Editing a minibinder against a TfoX N-terminal domain-containing protein

Target, from Gammaproteobacteria: MRVKSSLVIYVSEQLGFLGRISNRAIFGGVGIFCEERLLGIVFEEVLYLHTDKINIADYESRGMPQFKPYPNAFDLTTDHHRVPVEVVQDPEQLKSWGQRSLTASIESARAKQLAGIERVRHLKRKRKKKTPHRG

Starting binder, 76 residues: SEEIEKMNRFMRLAAEWAVKFGTKEATELVQKLLDAALDFAGEPPEVYTFDDFIEDTREEYGGPDYDELEEYVEQQ

In silico complex, binder last:
Amino acid sequence: MRVKSSLVIYVSEQLGFLGRISNRAIFGGVGIFCEERLLGIVFEEVLYLHTDKINIADYESRGMPQFKPYPNAFDLTTDHHRVPVEVVQDPEQLKSWGQRSLTASIESARAKQLAGIERVRHLKRKRKKKTPHRG
Amino acid sequence: SEEIEKMNRFMRLAAEWAVKFGTKEATELVQKLLDAALDFAGEPPEVYTFDDFIEDTREEYGGPDYDELEEYVEQQ
Repeated sequence: MRVKSSLVIYVSEQLGFLGRISNRAIFGGVGIFCEERLLGIVFEEVLYLHTDKINIADYESRGMPQFKPYPNAFDLTTDHHRVPVEVVQDPEQLKSWGQRSLTASIESARAKQLAGIERVRHLKRKRKKKTPHRG
Repeated sequence: SEEIEKMNRFMRLAAEWAVKFGTKEATELVQKLLDAALDFAGEPPEVYTFDDFIEDTREEYGGPDYDELEEYVEQQ
């Protein structure tokens, strides 16, 4: 049984207003999910949140680095950036930045769905694995 | 958790492979796999397994580089 860190618990509590929050281990850290959408990652006691073209300026202007799950693989990138300590420590800022990251995650999924047949086919394969629904 | 550990091991080895062989194509493949791993992380492991992830990504991104990656992972 894995014991959740105090940071994971705190972030999950503060972001609970967004919807149902769940936690799952990924890449050696803990993924923070809102309604099955990956919102952010706690890795080595640092919170990273999902970024897009709209919100990334808030992170980069404060010098916040990209999440690098494999630091030796410098060319690999993610769409997650470290949250400034002052934001993590201020529940109102954390909630605001968390909401914007949820929007980023939703818009990213929508854009991928619109961009290709391959994404639609991938979703259809996942649905074949579900228990049949009664109409 | 066993499915998550399989994914974690696979992605760690994939990242290592991309660095070791150093081609643009290897890095591009592993970038796609990382993006896919992040995208599906919300699926319950009872519904979507590591084997399903491999099957889906091989269908979408398969090719000589994917074959080399799988061989590398198998040898580890």

The site centers on target loop residues F27, P69, Y70 and L76, which meet hydrophobic side chains from binder helices 1 and 2. Binder D39 and D56 form salt bridges with target K112 and R125. All structures are modeled, and every binding outcome is predicted from an interface score, not measured. Each trial edits the parent, the best binder so far, which is replaced only when outscored.

Trial 1. N8→S, in helix 1, leaves computed binding about level. The pose shifts, but serine keeps asparagine's hydrogen bond to the backbone of target F27. Either small polar side chain appears able to serve here.

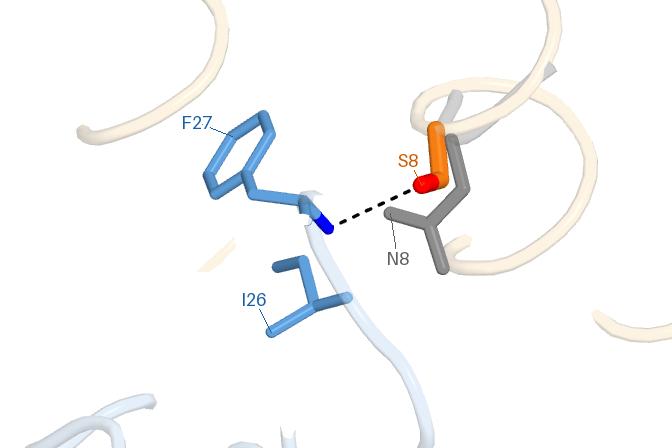
N8→S near target I26 and F27, with the old binder laid onto the new pose (old side chain gray, new orange, target residues blue). The close-ups each come from a single predicted structure, whose polar contacts are dashed; some don't hold up in repeat predictions, and the text doesn't count them.

Trial 2. R12→Q, A41→E and E59→V together are inferior by the score, and the pose moves. Q12 lies against target Y70, which arginine only grazed, and V59 brushes target K128. E41, in helix 2, loses alanine's contact with target F33. A charge may suit that aromatic neighbor poorly, but no edit is isolated.

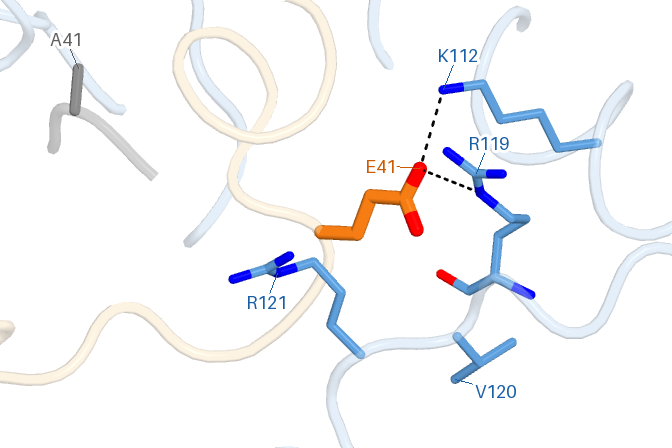
A41→E with target K112, R119, V120 and R121, the old binder laid onto the new pose.

Trial 3. With M11→S in helix 1, computed binding goes down sharply, and the model cannot place the binder reliably. Methionine lies against target F27 and Y70; serine is probably too short and polar to cover those rings.

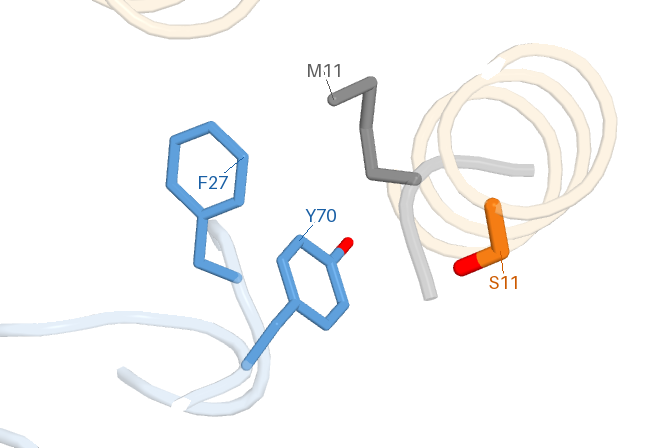
M11→S beside target F27 and Y70.

Trial 4. E43→I, in the loop after helix 2, is far inferior by the score and yields no dependable pose. The parent's glutamate has no persistent target contact, so the contacts do not explain the loss.

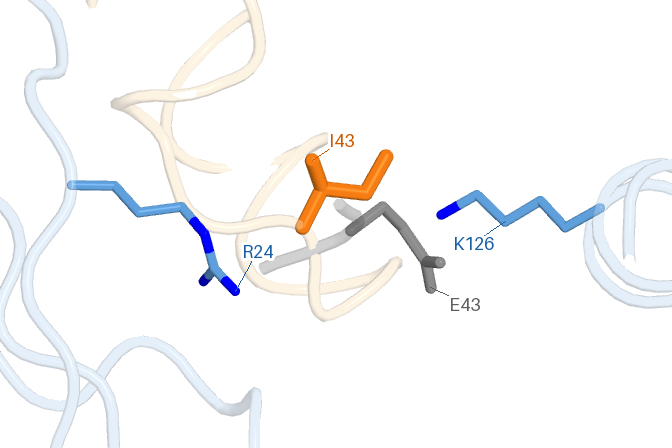
E43→I with target R24 and K126, the variant laid onto the parent's pose.

Trial 5. L38→N, in binder helix 2, sends computed binding far down and leaves the docking uncertain. The leucine rests on target F27 and T78, and a polar amide is likely a poor substitute for that nonpolar contact.

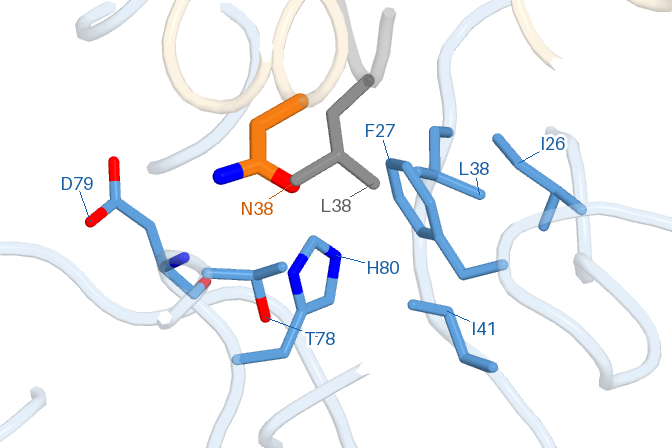
Binder L38→N among target I26, F27, L38, T78 and H80.

Trial 6. L34→F, A37→V and D56→R are jointly far inferior by the score, with no trustworthy pose. In the parent, L34 meets target F27 and P69, A37 meets F27, and D56 pairs with target R125. Crowding around F27 or repulsion between arginines could be responsible; the trial cannot separate them.

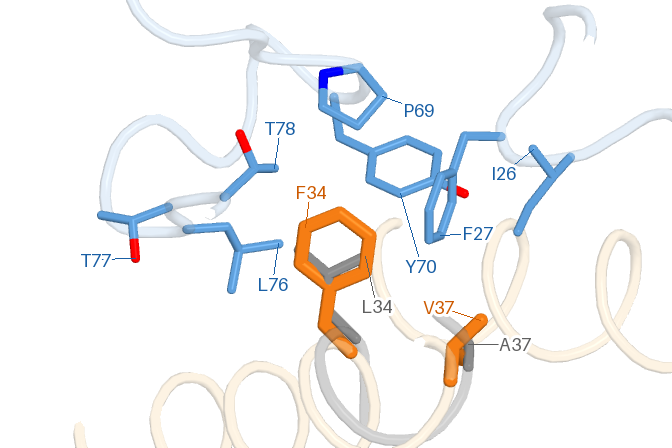
L34→F and A37→V near target F27, P69, Y70 and L76.

Trial 7. Computed binding goes down with D52→E in helix 3. Neither acid holds a steady target contact. Elsewhere, binder L34 loses target P69 and binder L38 loses target T78, while the A41 backbone gains a hydrogen bond to target R24. The effect seems indirect.

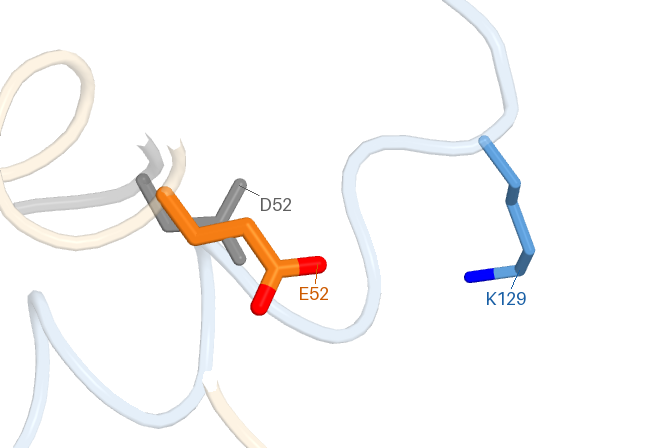
D52→E with target K129.

Trial 8. M11→Q is far inferior by the score, and no reliable complex emerges. Glutamine has nearly methionine's reach, so length alone seems insufficient: target F27 and Y70 probably need a nonpolar partner.

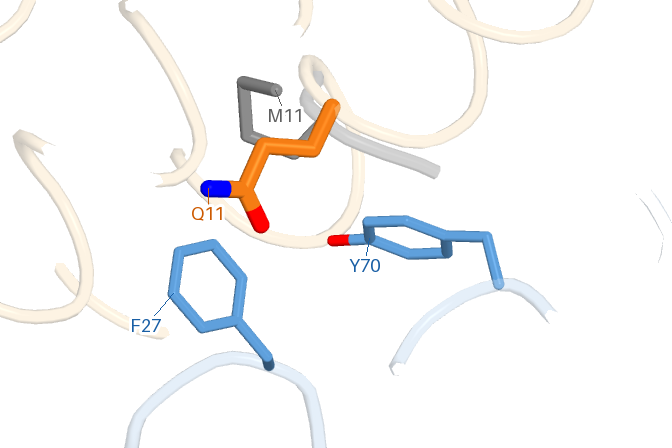
M11→Q by target F27 and Y70, the variant laid onto the parent's pose.

Trial 9. M11→I takes computed binding steeply down. Isoleucine still touches target F27 and Y70, while binder R12 gains target Y70 and the A41 backbone bonds to target R24. These contacts do not account for the drop. Taken with serine and glutamine, the result suggests that methionine's flexible, unbranched shape matters as well as its hydrophobicity.

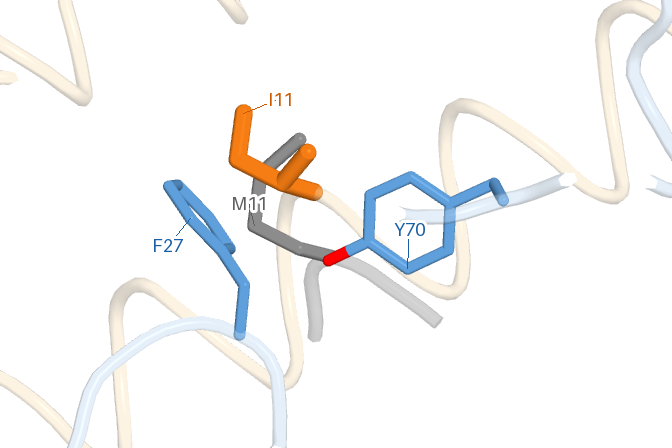
M11→I against target F27 and Y70.

Trial 10. L34→M, in helix 2, scores about even with the parent. Methionine keeps target F27 and trades P69 for Y70 and L76. Binder L38 swaps target T78 for I26, binder F40 reaches target L123, and the A41 backbone bonds to target R24. This patch seems to accept either aliphatic chain, and L34 stays.

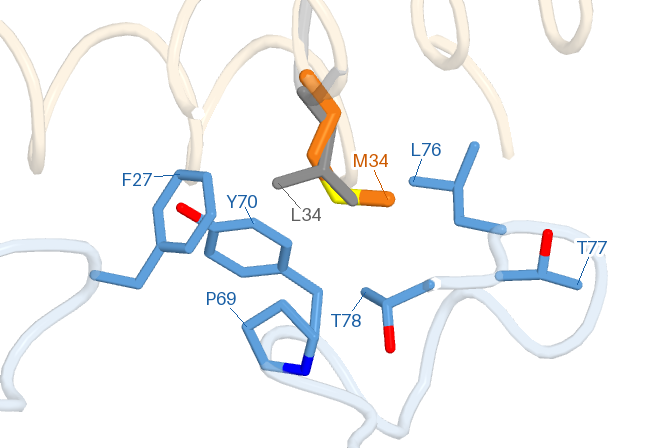
L34→M among target F27, P69, Y70 and L76.

Trial 11. With G42→E at the end of helix 2, computed binding goes up. Glycine only skims target R24, F33 and E36. Glutamate lies along target R37 and L38, forming a salt bridge with the first and a hydrogen bond to the backbone of the second, which plausibly explains the gain. As the pose shifts, the A41 backbone bonds to target R24 and M11 loses target F27. This variant becomes the parent.

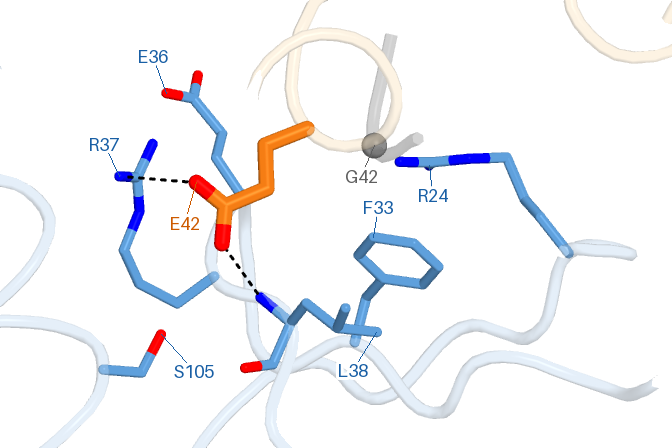
G42→E with target R24, F33, E36, R37 and L38.

Trial 12. A41→V is superior by the score and is carried forward. Alanine touches target I26 and bonds through its backbone to R24; valine contacts both I26 and F33, apparently filling this hydrophobic spot better. Binder N8 adds contacts with target A25 and I26, and M11 regains target F27, although Q31 loses one hydrogen bond to target T77.

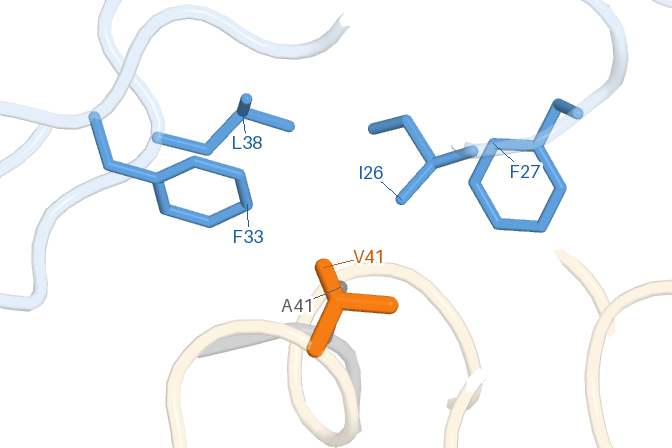
A41→V beside target I26, F27, F33 and L38.

Trial 13. I4→Y, D39→E and E42→D together bring computed binding far down. Y4 adds a hydrogen bond to target R24, and E39 keeps the salt bridge to target K112 with less packing. D42 retains the bond to the target L38 backbone but loses the R37 salt bridge and its packing on both residues. Binder L34 also leaves target T78. Aspartate may be too short, though the blame cannot be assigned to one edit.

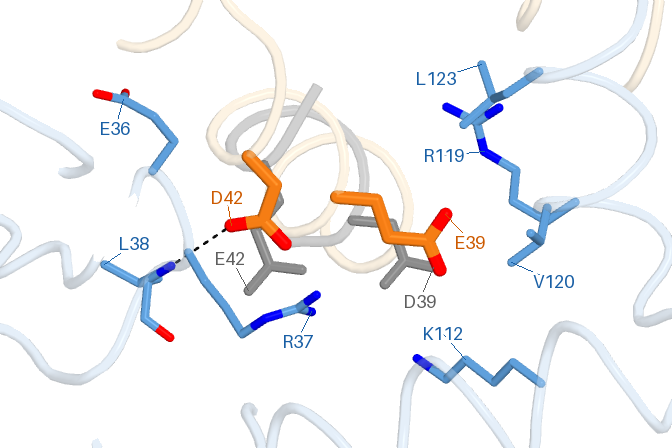
E42→D and D39→E with target E36, R37, L38 and K112.

Trial 14. V41→L makes no real difference to the score, so valine remains. Leucine keeps target I26 and F33, adds F27 and makes a backbone hydrogen bond to R24. Meanwhile binder N8 loses target I26 and binder A37 loses target F27, perhaps canceling the benefit.

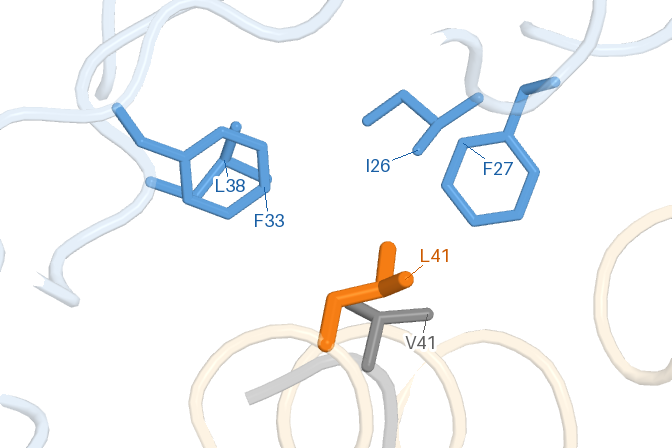
V41→L near target I26, F27, F33 and L38.

Trial 15. E42→Y is far inferior by the score. Tyrosine merely brushes target E36, giving up all of glutamate's contacts with target R37 and L38. The pose moves, with binder Q31 regaining its bond to target T77 and L34 losing target T78. A bulky neutral ring seems unable to replace the carboxylate.

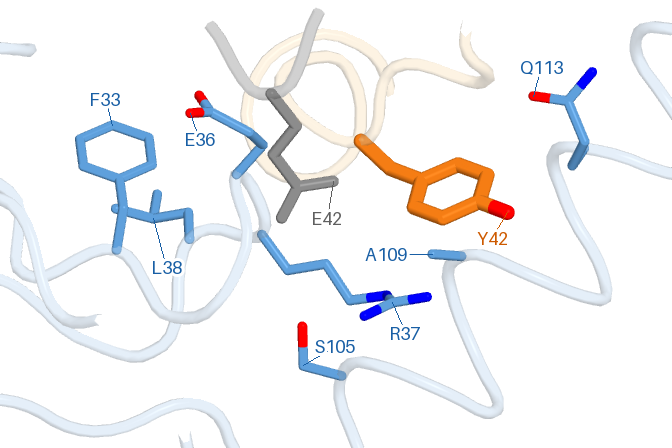
E42→Y with target F33, E36, R37 and L38.

Trial 16. I4→L, P44→D and P64→E raise computed binding, and all three pass into the new parent. L4, in helix 1, keeps isoleucine's contact with target R24 and adds I26. Positions 44, in a loop, and 64, in helix 4, have no lasting target contact before or after. The added packing may help, but so may replacing two prolines with acids.

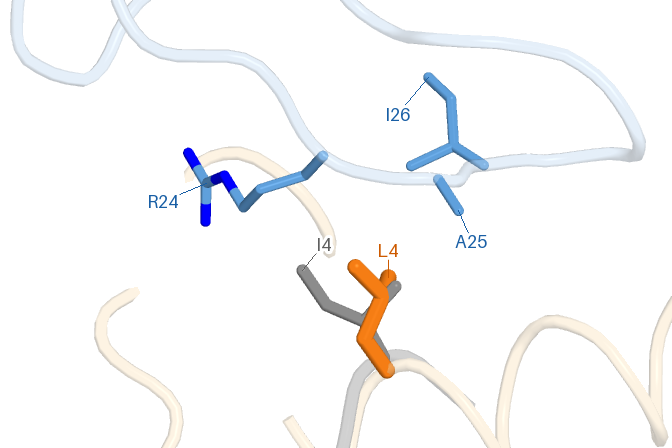
I4→L against target R24, A25 and I26.

Trial 17. Computed binding holds roughly steady with D56→P in helix 3, and the edit is not kept. In this parent the aspartate only grazes target K124, so there is probably little to lose when proline makes no stable contact. Binder M7 replaces M11 on target F27, and L34 loses target T78.

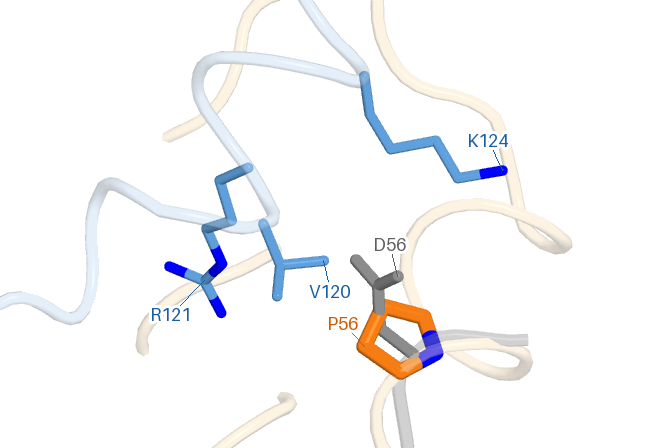
D56→P with target V120, R121 and K124.

Trial 18. E42→H, Y48→Q and E55→W are together far inferior by the score. Histidine keeps the packing on target R37 and L38 and the backbone hydrogen bond, but loses the salt bridge and target E36. Binder V41 exchanges target R24 and I26 for target L38, and L34 loses target T78. Positions 48 and 55 stay off the interface. Losing the charge pair fits the other results at 42, although it is not isolated here.

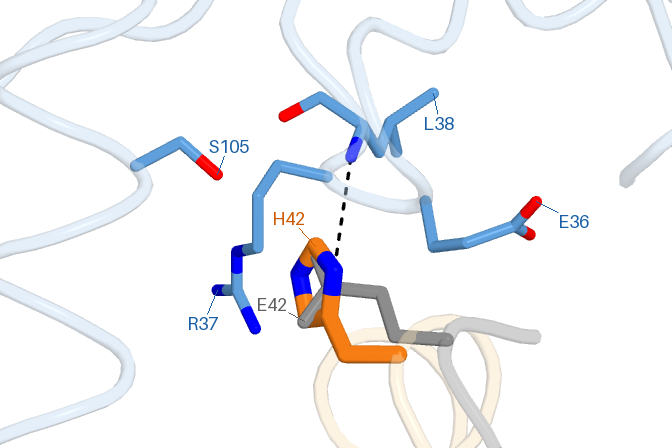
E42→H beside target E36, R37, L38 and S105.

Trial 19. R12→L, in helix 1, leaves the score essentially unchanged. Leucine settles against target Y70, which arginine scarcely reaches, but this extra contact brings no clear predicted benefit. R12 stays.

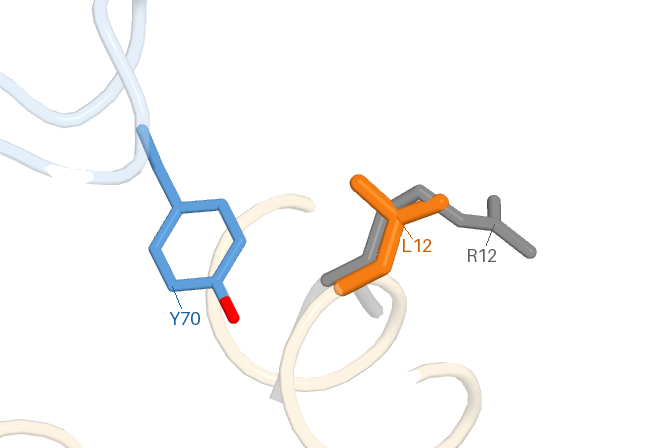
R12→L next to target Y70.

The best design is the parent from trial 16, carrying I4→L, A41→V, G42→E, P44→D and P64→E. It is far superior to the start by the score, and its interface is predicted with confidence.

Final binder: SEELEKMNRFMRLAAEWAVKFGTKEATELVQKLLDAALDFVEEDPEVYTFDDFIEDTREEYGGEDYDELEEYVEQQ

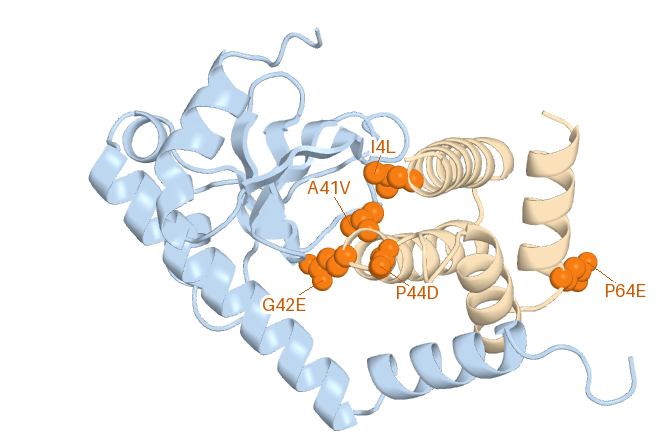
The final complex, target pale blue and binder pale orange, with side chains that differ from the start as orange spheres.

The predictions favor a hydrophobic face over target F27 and Y70, built from binder M11, L34, A37 and L38. Position 11 prefers methionine to every replacement tried, 34 accepts leucine or methionine, and 38 prefers leucine to asparagine. Valine or leucine at 41 covers target I26 and F33, while a small polar residue at 8 bonds to the target backbone.

Around this core, the models favor acids facing the target's basic residues. Glutamate at 42 stands out, reaching both target R37 and the target L38 backbone. In the final model, binder D39 also pairs with target K112, and binder E43 with target R121. The predictions argue against polar residues at 11 or 38, isoleucine at 11 or 43, glutamate at 52, and any replacement of E42 that gives up its salt bridge.